A nanobody against the protein component of ribonuclease P

The surface this nanobody covers is made mostly of two loops, one acidic and one rich in alanine and glycine, together with the end of the C-terminal helix. It belongs to the protein component of ribonuclease P from Alphaproteobacteria. All structures and binding outcomes here are computed, and none has been measured.

Target sequence: MTRLTRRSEYLAANGGKRAPMPGFVLLVRAREDADPTMRIGITVSKKVGNAVARNRVKRRFRALAREVLPAAGIAGADHVLIGRTSAIERPYESLKTELVKALRKVTR

Starting nanobody: QVQLVESGGGLVQPRGSLRLSCAASGFSIRNFLMSWYRQAPGKEREMVSTISSSGRATNYSDSVKGRFTISRDNAKNTVYLHMNSLKPEDTAVYYCNAGGNKLIPWGQGTQVTVSS

This is the structural model for those sequences.
């Protein structure tokens, strides 16, 4: 599993499947490279708060992705988590349950 | 309910050919990179081929490149592996999966045996 590093990769994910959850929106886009590697991108809206708040949400989402995507992520796809304001205070176990649910929703 | 069923294996002579099928139910393969794996006795399961969701891009392990062809029919919810120029080293149980996604259970596989 690797990270998205380019703005164009984040923008392309908007053309994929979308699963909104209370703490985030999950975007998943299947790539056309036949590489099974999963990639992860995290964005946090300025609406979430100041830089300290946004960086805390990013750290939580990185931990969440590292725990969940190896088992439940979509091979050969780019995954983007878009943090929402509620993610600041939302329990980690709620975010985890919701990410698994979001991944199941996009696999249908 | 989510299920993958592999078929088409059998006993074949060296240099022979087989066509494996992988029928999916309970989900649509059209959104997934799909893969074929194989597992020989006493060895770990290894990926032999992948195909992108549209079917436009494919990859193969070095051991099968030029001999095997992966394809898909999204309307039939099925993935194929056409195996040519078979060797005894290709003897294994063959499995398909959505790139090892653990939300999609492995099927029982289909045995391919290439006689020496």
């Amino acid at each position: 599993m690797t990270r998205l590093t380019r703005r164009s990769e984040y923008l392309a994910a908007n053309g994929g499947k979308r699963a909104p959850m209370p703490g985030f929106v999950l975007l998943v886009r299947a790539r056309e490279d036949a590489d099974p590697t999963m990639r992860i991108g995290i964005t946090v809206s300025k609406k979430v708060g100041n830089a300290v708040a946004r960086n805390r949400v990013k750290r939580r989402f990185r931990a969440l992705a590292r725990e969940v995507l190896p088992a439940a992520g979509i091979a050969g796809a780019d995954h983007v988590l878009i943090g929402r304001t509620s993610a600041i205070e939302r329990p980690y176990e709620s975010l985890k349950t919701e990410l698994v649910k979001a991944l199941r929703k996009v696999t249908r | 309910q989510v299920q993958l069923v592999e078929s088409g294996g059998g006993l074949v002579q060296p240099r022979g050919s087989l066509r494996l099928s992988c029928a999916a139910s309970g989900f649509s393969i059209r959104n997934f990179l799909m893969s074929w794996y194989r597992q020989a006795p006493g060895k770990e399961r290894e990926m032999v081929s992948t195909i992108s969701s549209s079917g436009r891009a494919t990859n193969y392990s070095d051991s099968v490149k030029g001999r095997f062809t992966i394809s898909r029919d999204n309307a039939k919810n099925t993935v194929y592996l056409h195996m040519n120029s078979l060797k005894p080293e290709d003897t294994a149980v063959y499995y398909c999966n959505a790139g090892g996604n653990k939300l999609i259970p492995w099927g029982q596989g289909t045995q391919v045996t290439v006689s020496s």

Numbering runs sequentially along each chain, not by an antibody scheme. In the starting model, the binder's CDR2 meets target residues Glu32 to Ala34, CDR3 lies along target Ala71 to Gly73 and the helix, and CDR1 reaches both regions. Every substitution is in the binder. Each mutant is made from the working design, the best so far, and replaces it only if predicted to bind better.

1. Would you keep the mutant with S54L and A57I, or drop it? Drop it; predicted binding suffers. Binder Leu54 packs on target Glu32 but can hydrogen-bond to it only through the backbone, having lost the serine hydroxyl. Binder Ile57 adds target Ala34 to its contact with Asp33, while binder Thr50 loses its bond to the Ala34 backbone. Extra packing seems a poor trade for polar contacts, though neither substitution is tested alone.

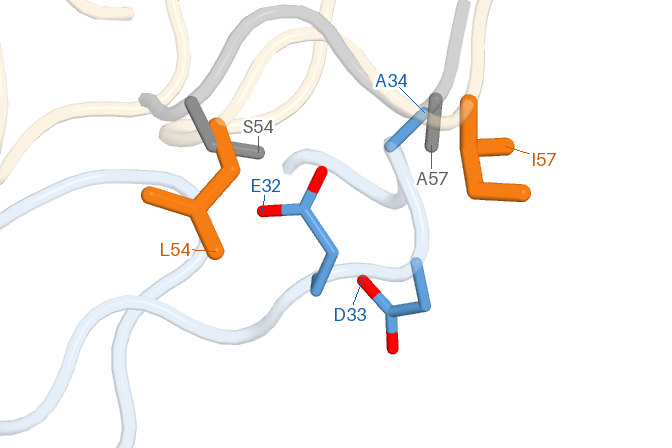
S54L and A57I beside target Glu32, Asp33 and Ala34, with old side chains gray, new ones orange and target residues blue. Dashes in these pictures mark polar contacts in a single prediction; the text follows the consensus of the predictions, so the two can differ.

2. Can the L33R mutant out-bind the working design? No, it is predicted to fall far short. Binder Leu33 rests on target Ala34, Pro36 and Gly76, and with arginine there the model finds no reliable placement for the nanobody. A long, charged side chain probably suits this small nonpolar patch badly.

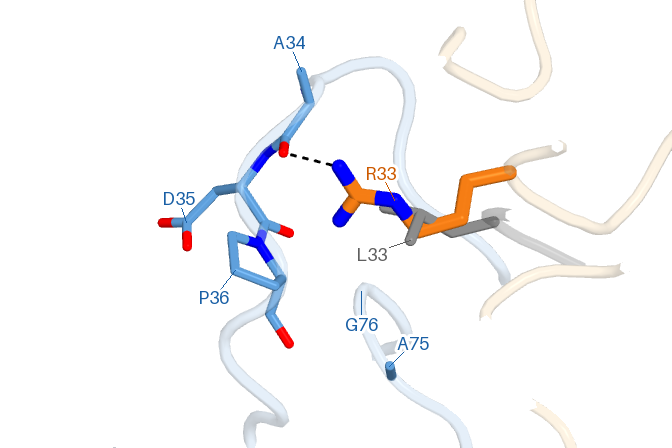
L33R with target Ala34, Pro36 and Gly76.

3. Is binding lost with S52I? Yes, modelled binding declines. Binder Ser52 hydrogen-bonds to target Glu32, whereas isoleucine only packs against Glu32 and Ala34. The neighboring binder Ser53 loses its bond to Glu32 too, which suggests that the carboxylate is better served by small hydroxyl groups than by hydrocarbon.

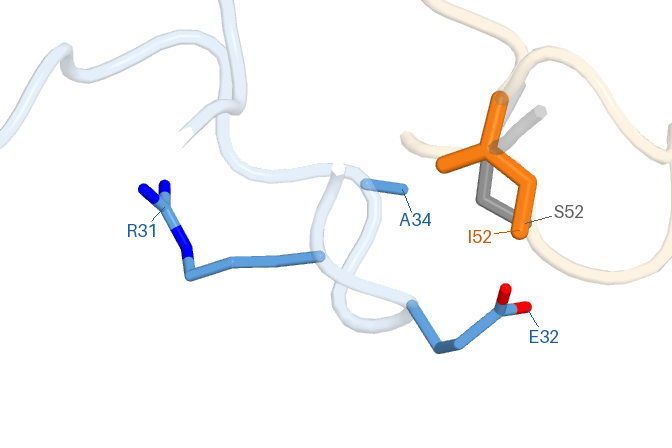
S52I with target Arg31, Glu32 and Ala34.

4. Do L33G and S52M together strengthen the binder's hold? No, predicted binding gets much weaker. The complex cannot be modelled with confidence, so there are no new contacts to read. Glycine removes the side chain that covered target Ala34 and Pro36, and methionine removes a hydroxyl that bonded to target Glu32. Either loss could be responsible.

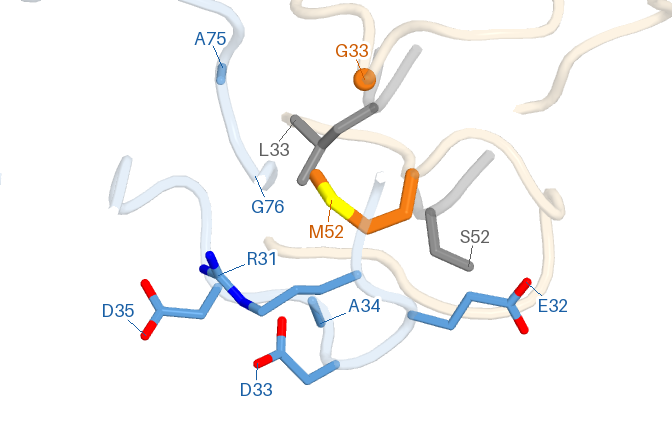
L33G and S52M with target Glu32, Ala34 and Gly76.

5. Is the L103F mutant worse at binding than the working design? No, it is predicted to be better. Binder Leu103 packs on the target's Ala72, Leu103 and Arg104; phenylalanine keeps all three and also reaches Val100 and Thr107. The broad ring appears to cover this largely nonpolar helical surface more fully. Binder Asn101 also gains a hydrogen bond to the target's Ala72 backbone. L103F joins the working design.

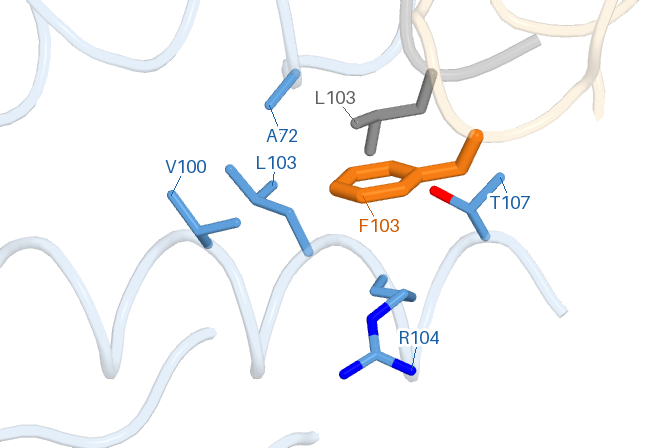
L103F with target Ala72, Val100, Leu103, Arg104 and Thr107.

6. Would you keep or drop the mutant with K102R and F103G? Drop it; predicted binding suffers badly. Binder Gly103 makes no lasting contact where the ring sat, and Arg102 only grazes target Ala71, to which Lys102 made a backbone hydrogen bond. Binder Asn101 loses its bonds to target Ala72 and Gly73 as well. Removing the ring may unseat CDR3, but the two substitutions cannot be separated here.

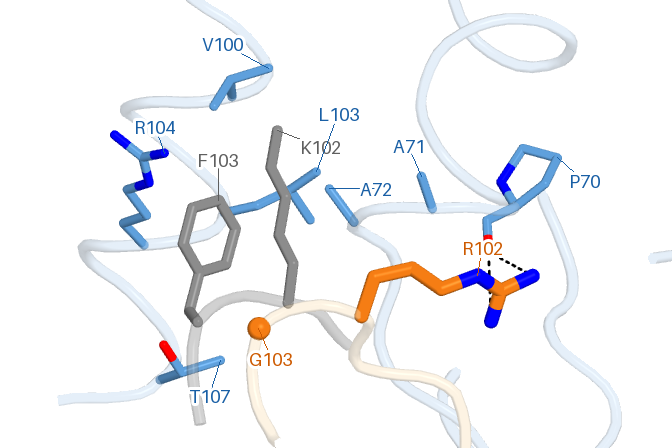
K102R and F103G with target Ala71, Ala72, Val100, Leu103, Arg104 and Thr107.

7. Can the A57S mutant out-bind the working design? No, the prediction is a tie. Serine keeps the alanine's packing on target Asp33 and adds a hydrogen bond to the target's Glu32 backbone. Such a bond may merely replace one to water. Ala57 stays in the binder.

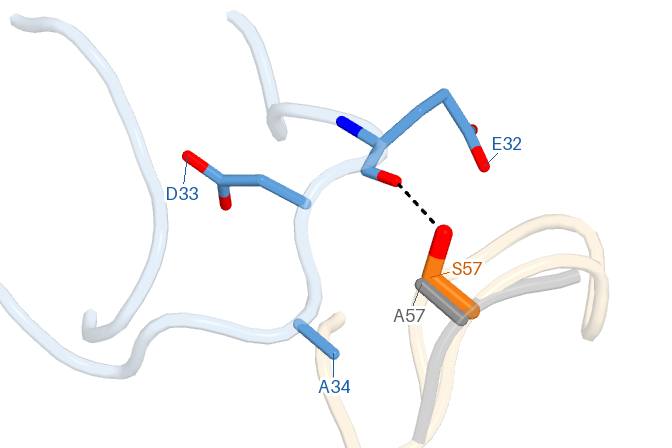
A57S with target Glu32, Asp33 and Ala34.

8. Is binding lost with I51W? Yes, predicted binding declines steeply. Binder Ile51 only brushes target Ala34, and tryptophan has no stable contact with the target. Yet binder Ser52, Ser53 and Ser54 all lose their hydrogen bonds to target Glu32, and a new salt bridge to it from binder Arg56 does not compensate. The bulky ring probably acts indirectly, by reshaping CDR2.

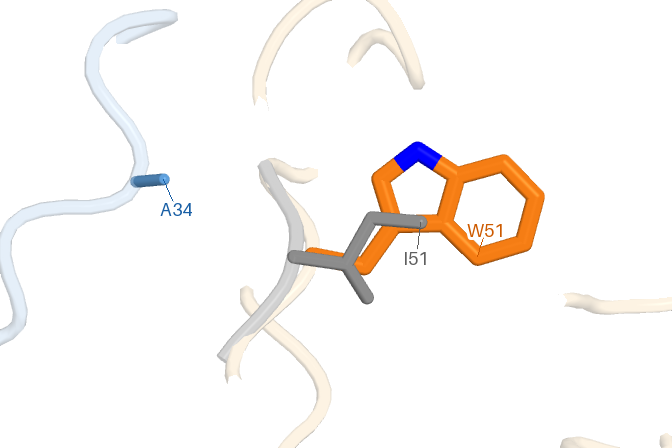
I51W with target Ala34.

9. Do S28T and R30S together strengthen the binder's hold? Yes, they strengthen predicted binding. Neither original residue touches the target consistently; afterwards binder Thr28 just grazes target Arg108, and Ser30 still makes no lasting contact. Elsewhere, binder Leu33 gains packing on target Pro36 and binder Lys102 on target Ala72, while CDR3 loses hydrogen bonds to target Ala75 and Thr107. These contacts do not clearly explain the gain or assign it to either substitution. Both join the working design.

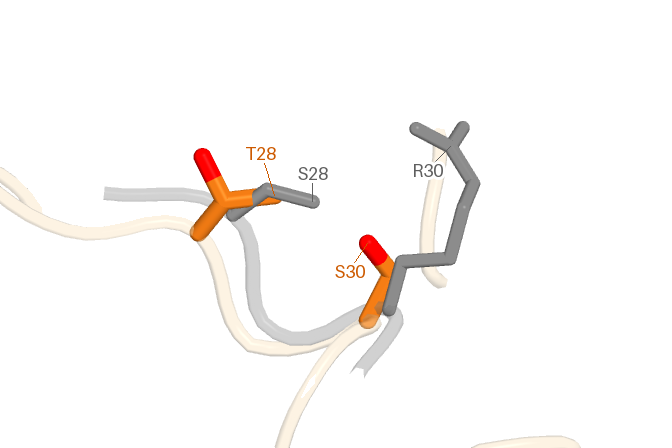
S28T and R30S, with no target residue near enough to be drawn.

10. Is the T28R mutant worse at binding than the working design? No, the two are predicted to be comparable. Arginine gives up the threonine's faint contact with target Arg108 and finds no other partner, so that contact probably matters little. Thr28 remains in the binder.

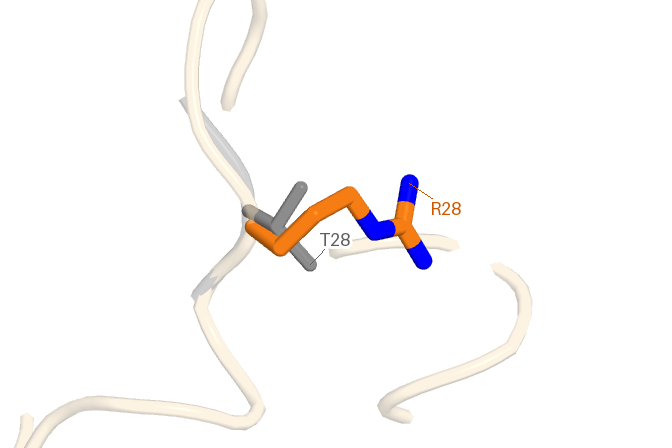
T28R, with no target residue near enough to be drawn.

11. Would you keep or drop the A57V mutant? Either way; predicted binding hardly shifts. Valine packs on target Glu32 and Ala34 as well as Asp33, while binder Leu33 trades target Pro36 for Asp35. As with serine, added contact from position 57 brings no evident benefit, and the working design keeps alanine.

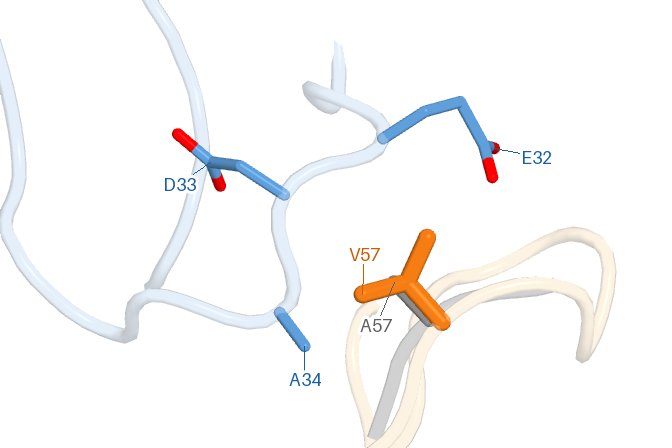
A57V with target Glu32, Asp33 and Ala34.

12. Can the N101F mutant out-bind the working design? No, it falls short in the prediction. Binder Asn101 hydrogen-bonds to the backbone of target Ala72 and Gly73. Phenylalanine packs on both, and on target Ile74 and Thr107, but its ring cannot supply those bonds. Binder Phe103 also loses contact with the target's Ala72 and Leu103, so the new ring may disturb the existing one.

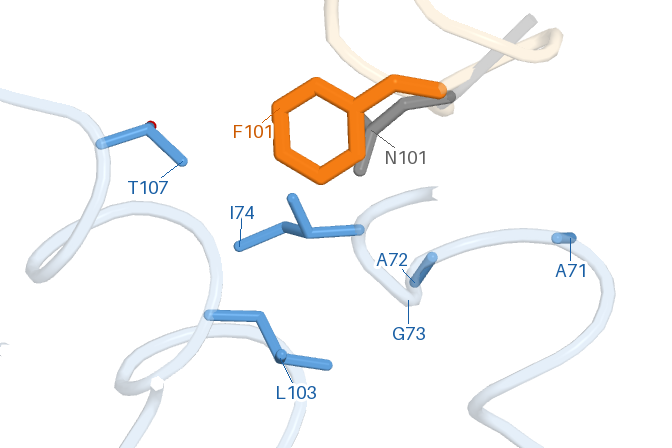
N101F with target Ala72, Gly73, Ile74 and Thr107.

13. Is binding lost with L33H and A98F? Yes, modelled binding drops sharply. Binder His33 sits on target Gly76 instead of Ala34 and Pro36, and binder Thr50 loses its bond to the Ala34 backbone. Binder Phe98 packs on target Ile74 and Thr107, where alanine only skimmed Ala75. The result fits a need for leucine at position 33, although the added bulk at 98 could also be at fault.

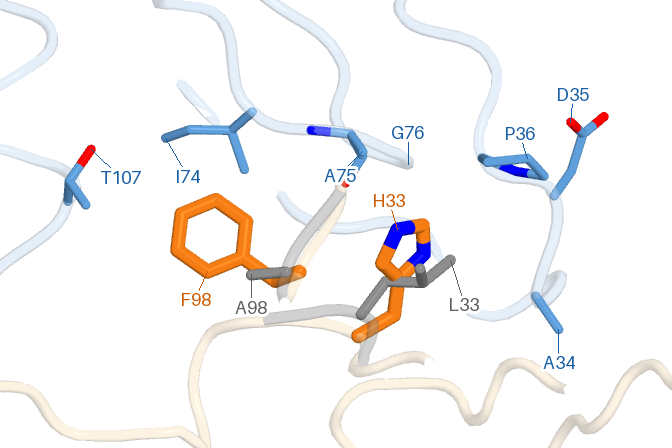
L33H and A98F with target Ala34, Pro36, Ile74, Gly76 and Thr107.

14. Does N59S strengthen the binder's hold? No, predicted binding stays roughly where it was. Binder Asn59 is scarcely in contact with target Ala34, and serine hydrogen-bonds to that residue's backbone. Binder Thr50 loses its own bond there, however, so one partner seems simply to replace another. Asn59 is retained.

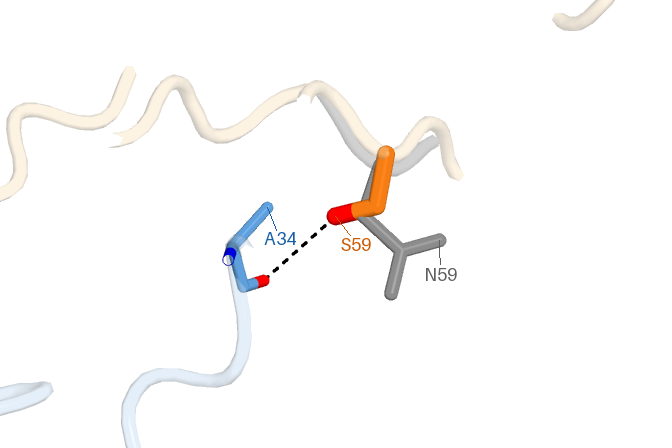
N59S with target Ala34.

15. Is the I104N mutant worse at binding than the working design? Yes, it is predicted to be far worse. Binder Ile104 packs on target Thr107, which asparagine hardly reaches, and binder Leu33 loses target Pro36. New hydrogen bonds from CDR3 to target Ala75 and Thr107 do not make up the difference. So large an effect hints that the nonpolar isoleucine also supports the shape of CDR3.

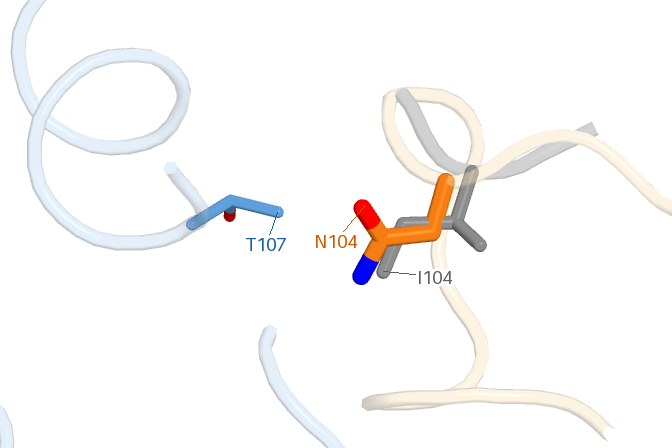
I104N with target Thr107.

16. Would you keep or drop the N101S mutant? Drop it; predicted binding suffers. Serine only brushes target Gly73 and Thr107, and the asparagine's bonds to the Ala72 and Gly73 backbone disappear, as does the backbone bond from binder Lys102 to target Ala71. Taken with the phenylalanine result, this suggests that position 101 needs both hydrogen-bonding ability and enough reach.

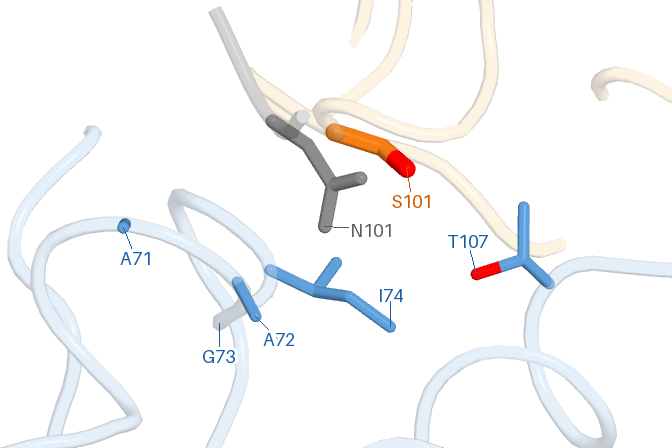
N101S with target Ala71, Ala72, Gly73 and Thr107.

17. Can the mutant with L33P and N101H out-bind the working design? No, it is predicted to fall well short. Binder Pro33 contacts target Ala30 and Gly76 in place of Ala34 and Pro36. Binder His101 only grazes target Ala71, without the asparagine's hydrogen bonds, and binder Thr50 loses its bond to target Ala34. Both positions have already proved sensitive, so both substitutions may contribute.

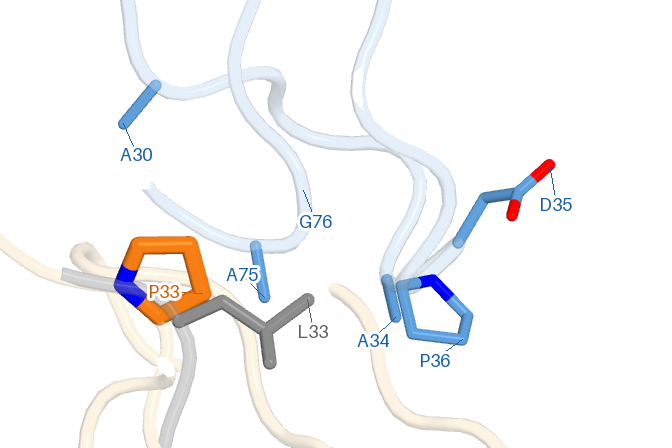
L33P with target Ala30, Ala34, Pro36 and Gly76.

18. Is binding lost with T50G and S52N? Yes, predicted binding declines. Binder Gly50 lacks the hydroxyl that bonded to the target's Ala34 backbone. Binder Asn52 bonds to the backbone of target Glu32, where serine engaged its side chain. Binder Arg56 again forms a salt bridge with Glu32, again without making up the loss. The original hydroxyls seem to fit better, though their separate shares are unknown.

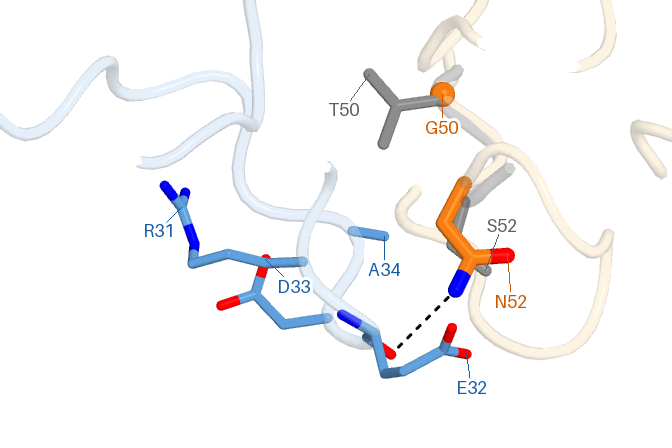
T50G and S52N with target Glu32, Asp33 and Ala34.

The best design overall carries S28T, R30S and L103F. It is predicted to bind far better than the starting nanobody, and its interface is modelled with confidence.

Final nanobody: QVQLVESGGGLVQPRGSLRLSCAASGFTISNFLMSWYRQAPGKEREMVSTISSSGRATNYSDSVKGRFTISRDNAKNTVYLHMNSLKPEDTAVYYCNAGGNKFIPWGQGTQVTVSS

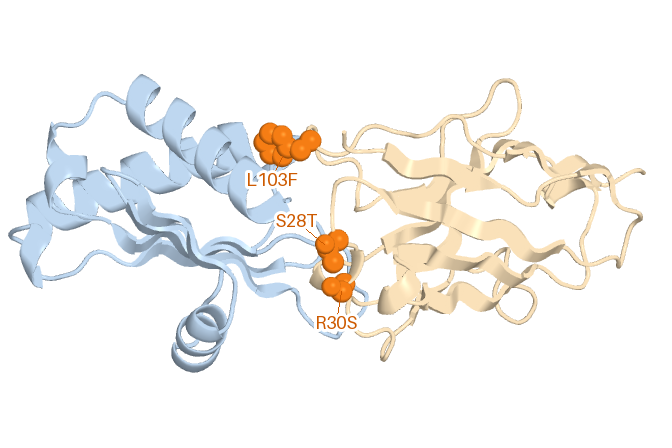
The whole final complex, with the target pale blue, the binder pale orange and the side chains changed by S28T, R30S and L103F as orange spheres.

On the target's helical surface, the predictions favor a large nonpolar side chain at binder position 103, with phenylalanine ahead of leucine, and isoleucine at 104 against target Thr107. Beside these, they favor binder Asn101 bonding to the backbone of target Ala72 and Gly73. On the acidic loop, they favor small hydroxyl side chains: binder Ser52, Ser53 and Ser54 around target Glu32, and binder Thr50 at the Ala34 backbone. Binder Leu33 covers target Ala34 and Pro36, and every mutant that replaces it fares far worse in the models.

Binder Thr28 and Ser30 are favored as a pair, for unclear reasons, while positions 28, 57 and 59 tolerate the single substitutions tried. The predictions argue against charge at binder position 33, great bulk at 51, a polar residue such as asparagine at 104, and trading the hydrogen bonds at 52 or 101 for more packing.